Side-chain changes in a minibinder against a Bacteroidales DUF4160 protein

A lysine stood out in the modelled binding site of the target, a DUF4160 domain-containing protein from Bacteroidales. Set in a loop beside hydrophobic strands, it offered a binder charge, hydrogen bonds and a surface for packing. All structures and effects described here were computed, with predictions rather than experiments deciding each outcome.

Target sequence: MGQIAFLRMFMLVSVPTDVNDNRRHLHVFRKGGRHLHSAAKIWIEKNGEPCVEIAESTLSAKENNLLVEAIRRHWNFINDQITKTFNGEKTMVKNIEK

Starting 92-residue minibinder: QLERDYRIYQLAFEAVEEGYDPAAAFFLAYLVVNNGVNISEEDLKKYLALFEDDDSEEGRKKILKIIDDFAEKYGIDIDPDDRQALEDYLAL

The two are predicted to dock like this:
């Protein structure tokens, strides 16, 4: 149901809220700001294959690259946590900086 | 159940849209879902509304206390690594 990952000033959350969007993704929130919505949406697969790409973002190119690289490093963990969420299994919080 | 889990996270998302702290809101939702907490939507919303967007040291301590008090009330043993990750993030 939900995956929480922390990366420096960012919190990444997988949420099953978009019924018209079967493509796995993360919502990104930036610490210290008030948000009406997430600062970025990042796909983590394309047609069932690993593929990390920005869907929407208000962040800088440098910040986007930091996020994409961290998600790629931890891709199997993140994808497995999303799978556990859909299966009703317990998930974990993880720092993905390294 | 998955539908209830979906609704819990939807409530956390709505709280964030209302201006409450995202890390606190999603961590509380995570606790509810992972531990199968029996809580009404009304009561959950009351807790979510306590997470004021206050990025001061006092604000961070208040968030952690609310989460710890919630865990105590509902009999949750918070995973120490998960709590530490939240605390480290809040302190940034």

The binder's first helix lay against target Met1, Val15 and Phe29, its second crossed the strands, and its fifth reached target Phe6 and the lysine, Lys31. Each mutant was made from, and compared with, the best binder so far, termed the parent sequence.

The F27M+Y89F mutant was predicted to bind on par with the parent sequence. In helix 2, methionine only grazed target Ile4 and Val93, as phenylalanine had. In helix 5, binder Phe89 kept the tyrosine's packing against target Phe6, Met9, Phe10, Met11 and Lys31 but lost its hydrogen bonds to the Met9 and Lys31 backbone, suggesting that the hydroxyl was dispensable.

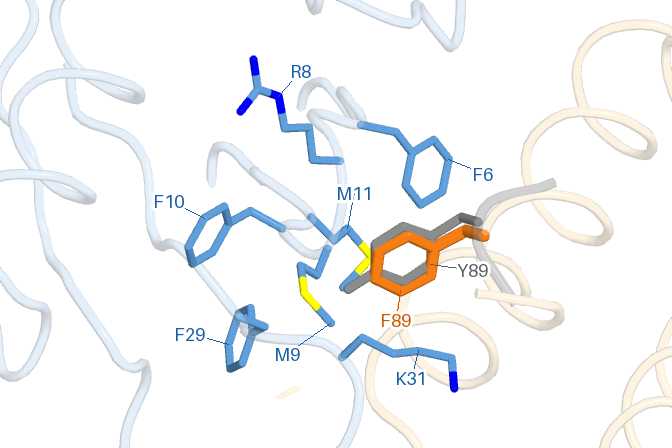
Y89F beside target Phe6, Met9 and Lys31, with the old side chain gray, the new one orange and target residues blue. In every panel, a dashed line is a polar contact in that particular model; the description keeps to bonds found in a majority of the models.

Our calculations indicated that Y9F+Y30L was neutral toward complex formation. Binder position 9, in helix 1, extended its contact from target Met1 to Gly2 and Val15, while the smaller Leu30, in helix 2, kept target Ile4 but lost Val93. Binder Phe27 now met that valine, perhaps compensating.

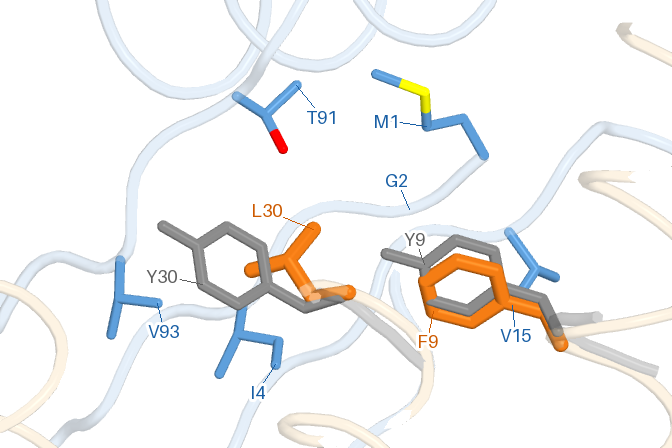
Y9F+Y30L with target Met1, Gly2, Ile4, Val15 and Val93.

For A85I+Y89E, predicted binding deteriorated sharply. Binder Ala85 and Tyr89 had both rested on target Phe6, but the mutant could not be placed reliably, leaving its contacts unknown. A carboxylate among hydrophobic residues or crowding by the branched isoleucine could each have been responsible.

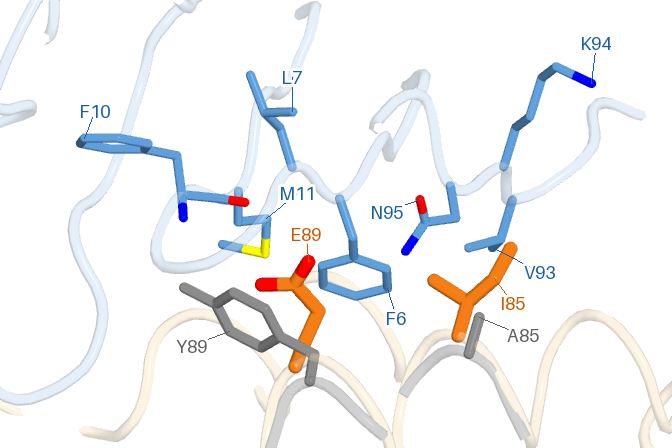
A85I+Y89E laid onto the parent's pose, with target Phe6, Phe10, Met11 and Val93.

The Y89F+L92A mutant was expected to bind more loosely than the parent sequence. Binder Phe89 again kept the ring's packing without its hydrogen bonds. At the binder's C terminus, alanine preserved a backbone hydrogen bond to target Lys31 but gave up the leucine's packing against Arg8, Met9 and Lys31. Since Y89F had been tolerated earlier, shortening the leucine seemed the likelier cause.

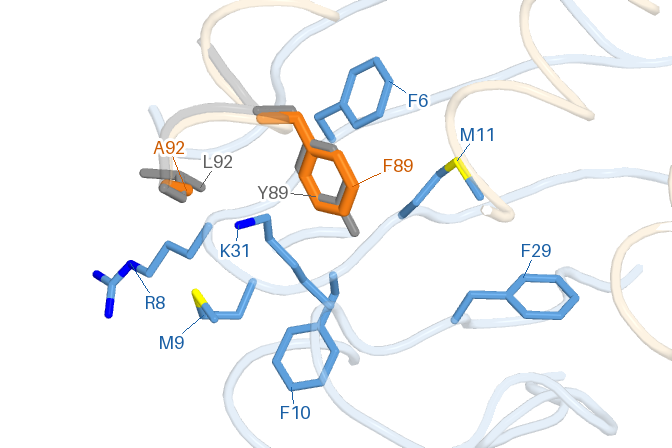
Y89F+L92A with target Phe6, Arg8, Met9 and Lys31.

Our calculations indicated that F13W+D82F strongly disfavored complex formation. Binder Phe13, in helix 1, had lain against target Val15, His27 and Phe29, and Asp82, in helix 5, against target Val93. Either larger side chain may have been hard to accommodate, but no trustworthy arrangement emerged to show this.

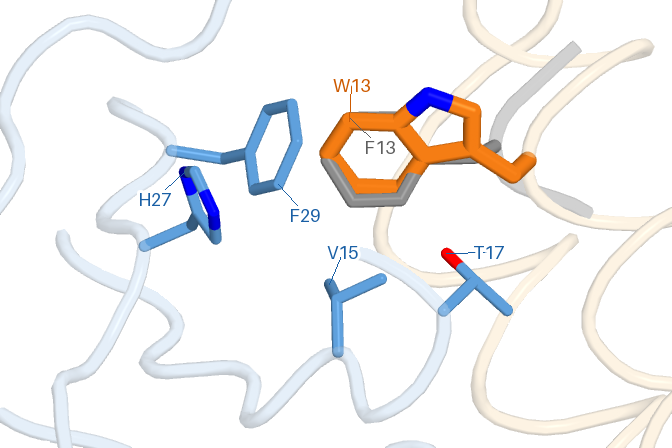
F13W with target Val15, His27 and Phe29.

For V33T+Y89F, predicted binding improved greatly, and both changes entered the parent sequence. In helix 2, binder Val33 had lacked a consistent partner, whereas the similarly sized but polar threonine touched target Met1. Binder Asp5 gained a hydrogen bond to that residue's backbone, and Phe89 retained its hydrophobic neighbors. Earlier mutants containing Y89F had brought no gain, which pointed to the threonine or to the combination.

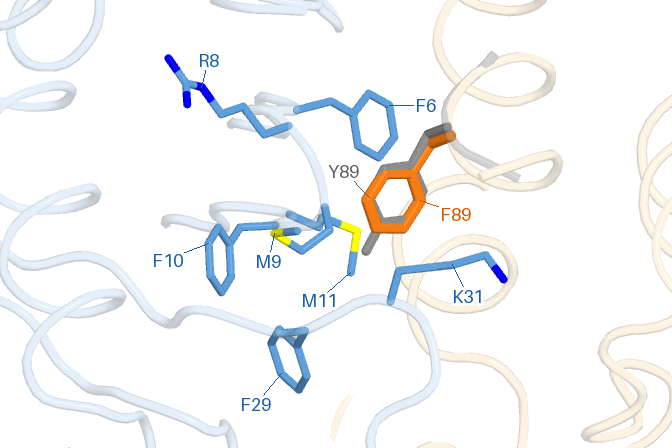
Y89F with target Phe6, Met9, Phe10 and Met11.

The F13I+F89M mutant was predicted to bind far more loosely than the new parent sequence. It removed the binder rings facing target Val15 and Phe29 at one site and Phe6 and Met11 at the other. Losing those flat surfaces was a plausible cause, although the modelled complex was too uncertain to interpret.

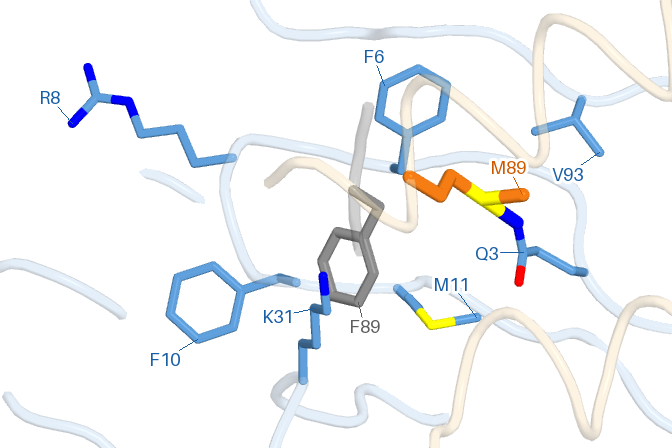
F89M with target Phe6, Phe10, Met11 and Lys31.

Our calculations indicated that F13I+L90Y strongly disfavored binding. Binder Ile13 kept target Val15 but no longer reached His27 or Phe29. In helix 5, Tyr90 merely brushed target Lys31, like the leucine before it. Binder Arg60 also came close to that lysine, so repulsion between positive charges may have compounded the lost packing.

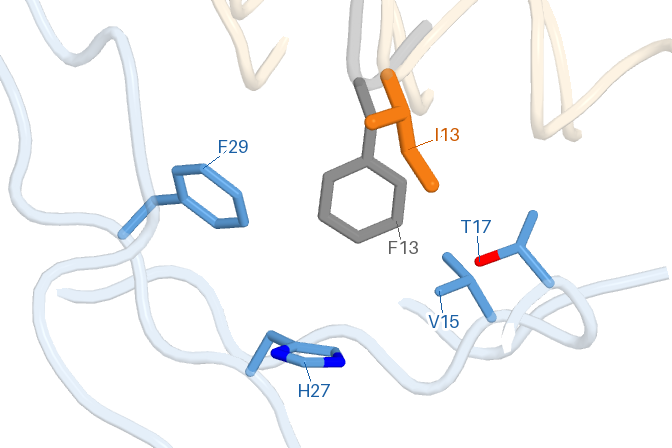
F13I with target Val15, His27 and Phe29.

For E17N+P22L, modelled binding deteriorated. Binder Asn17, in helix 1, settled against target Leu36, which glutamate had only skimmed, and Leu22, in helix 2, added target Met11 to the proline's contact with Phe29. However, binder Phe13 lost target Val15 and His27, and binder Phe26 lost target Ile4. The local gains apparently came at the expense of the wider fit.

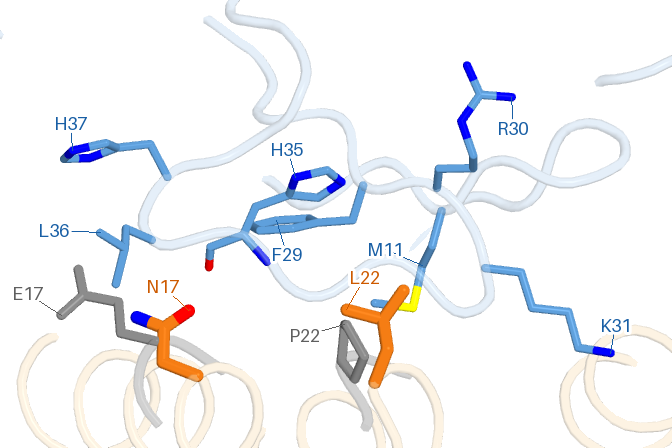
E17N+P22L with target Met11, Phe29 and Leu36.

The D79N+L92A mutant was computed to be a much looser binder than the parent sequence. Binder position 79, in a loop, made no lasting contact as either residue. Position 92 exchanged packing against target Met9 for a backbone hydrogen bond to Lys31. This again suggested a role for the terminal leucine, though removing the aspartate's charge could have mattered indirectly.

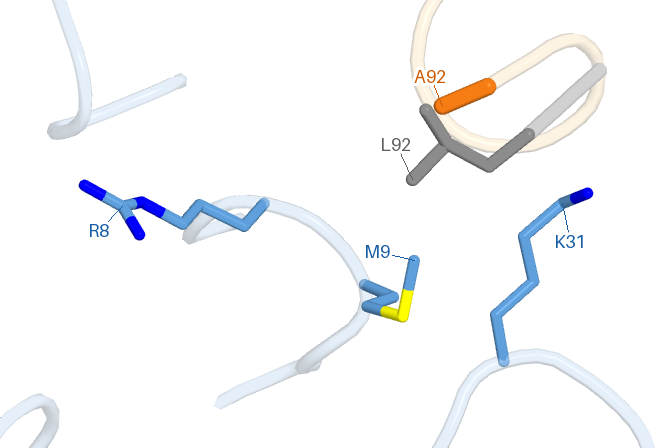
L92A with target Arg8, Met9 and Lys31.

Our calculations indicated that L2T+F13T disfavored complex formation. In helix 1, binder Leu2 had touched target Pro16, and Phe13 had covered target Val15, His27 and Phe29. Neither threonine held a steady contact, presumably being too short and polar to replace that hydrophobic surface.

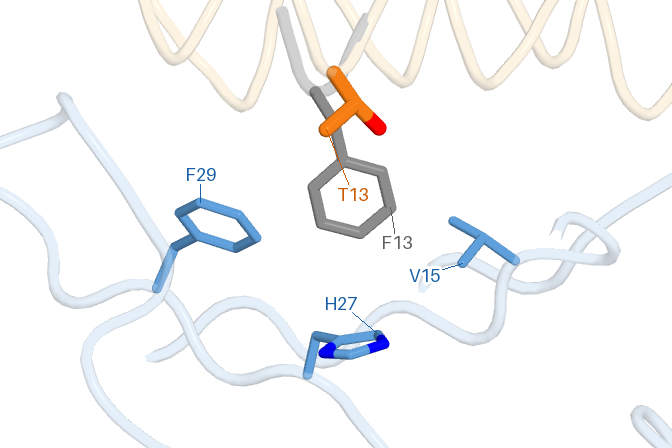
F13T with target Val15, His27 and Phe29.

For N34Y+L90W, predicted binding fell steeply. In helix 2, binder Tyr34 lay against target Glu89 and Lys90, sacrificing the asparagine's contact with Met1 and its hydrogen bond to the Thr91 backbone. Binder Trp90 bonded through its backbone to target Lys31, which leucine had scarcely touched. That lysine, however, lost its salt bridge to binder Asp55 and lay near binder Arg60, probably a poorer electrostatic setting.

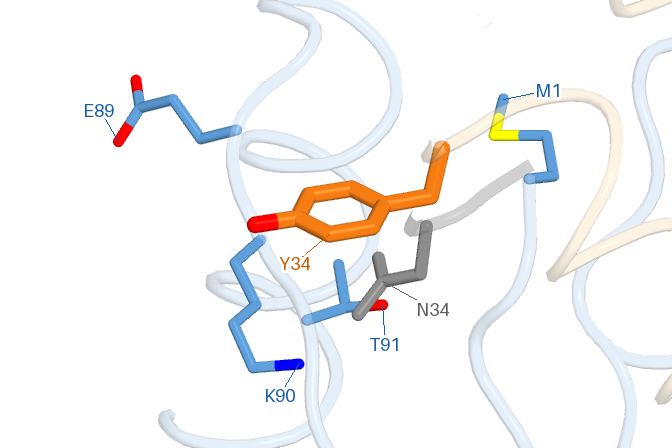
N34Y with target Met1, Glu89, Lys90 and Thr91.

The F13I+D82E mutant was predicted to bind more tightly than the parent sequence and replaced it. Binder Ile13 retained only a glancing contact with target Val15, while Glu82, like aspartate, packed against target Val93 and bonded to its backbone. These contacts did not explain the gain. Elsewhere, binder Tyr9 and Thr33 acquired hydrogen bonds to the target backbone at Met1, replacing that from Asp5, and binder Tyr30 bonded to it at Thr91. The helices may have settled differently, and given the earlier results with F13I, the accompanying change appeared to matter.

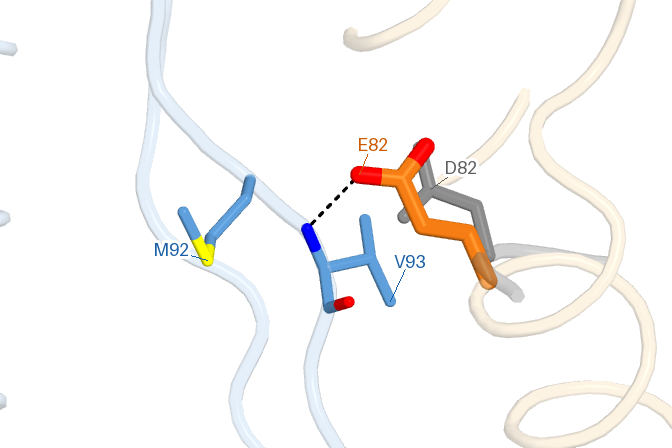
D82E with target Met92 and Val93.

Our calculations indicated that V16Y+D88Q strongly disfavored complex formation. In helix 1, binder Tyr16 pressed against target Phe29 and His35, which valine had hardly reached. In helix 5, neutral Gln88 forfeited the aspartate's salt bridge to target Lys98 and only grazed Asn95. Binder Tyr9 also lost its hydrogen bond to target Met1, so polar losses may have outweighed the added packing.

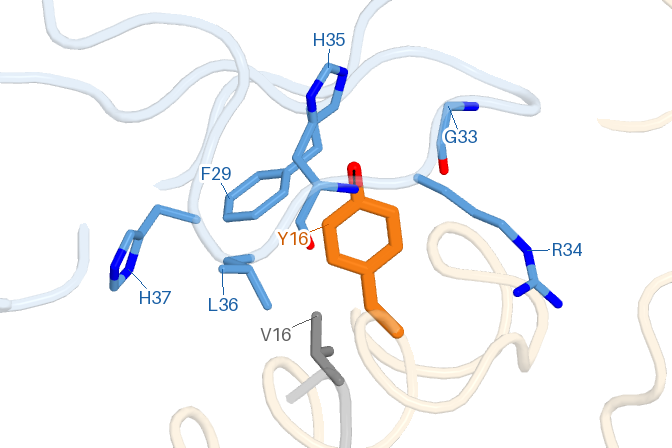
V16Y with target Phe29, His35 and Leu36.

For P22V+T33M, computed binding weakened. Binder Val22 added target Met11 to the proline's contacts with Phe29 and His35. Binder Met33 lay against target Met1 and Gly2 but lacked the threonine's hydrogen bond to the Met1 backbone, and the bond from binder Tyr9 disappeared too. Nonpolar contact seemed a poor substitute, although replacing the rigid proline may also have contributed.

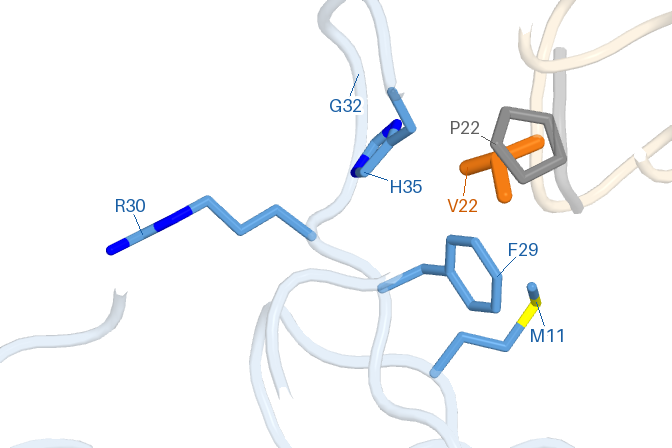
P22V with target Met11, Phe29 and His35.

The F26L+L92F mutant was expected to bind far more loosely than the parent sequence. In helix 2, binder Leu26 kept target Met11, Val13 and Phe29 but lost Ile4, while Phe92 touched target Arg8 as well as Met9. Binder Tyr9, Thr33 and Asn34 all lost their hydrogen bonds to target Met1. The ring at position 26 may have helped position them, but the changes were not tested separately.

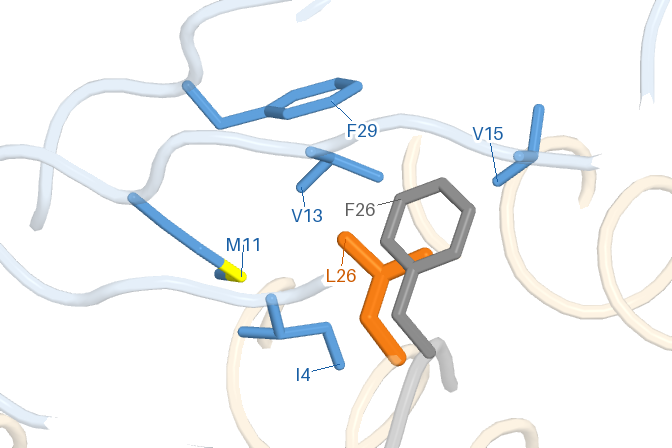
F26L with target Ile4, Met11, Val13 and Phe29.

The best design overall carried F13I+V33T+D82E+Y89F. Its interface was modelled with confidence, and it was predicted to bind far better than the starting design.

Final sequence: QLERDYRIYQLAIEAVEEGYDPAAAFFLAYLVTNNGVNISEEDLKKYLALFEDDDSEEGRKKILKIIDDFAEKYGIDIDPDERQALEDFLAL

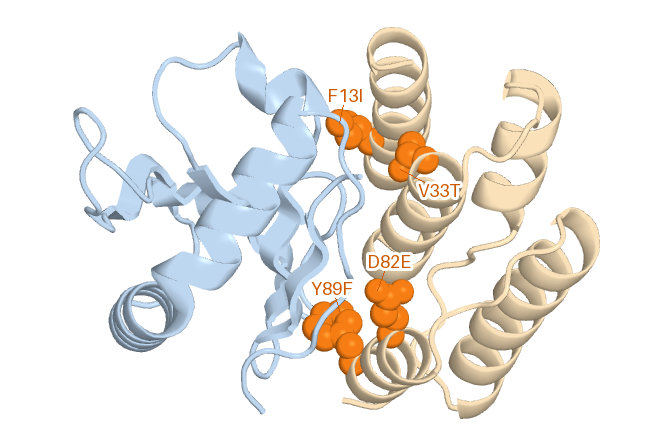
The whole final complex, with the target pale blue, the binder pale orange and side chains that differ from the start as orange spheres.

Taken together, the predictions favored an aromatic core with a polar rim, although paired changes left each residue's role an inference. In the core, binder Phe26 spanned target Ile4, Met11, Val13 and Phe29, and a ring at binder position 89 covered target Phe6 and Met9 to Met11 without needing a hydroxyl. On the rim, binder Tyr9, Thr33 and Asn34 hydrogen-bonded to the target backbone at Met1, Tyr30 and Asn34 did so at Thr91, and Glu82 at Val93. Acidic side chains at binder positions 55 and 88 paired with target Lys31 and Lys98, and leucine at position 92 suited target Met9. Binder position 13 could give up its ring, but did so successfully only alongside D82E.

The predictions disfavored mutants that removed the binder's ring at 26 or 89, replaced Pro22 or Leu92, put a large aromatic at 90, or brought a positive charge near target Lys31. They also disfavored extra hydrophobic contact when it came at the cost of the rim's hydrogen bonds and salt bridges.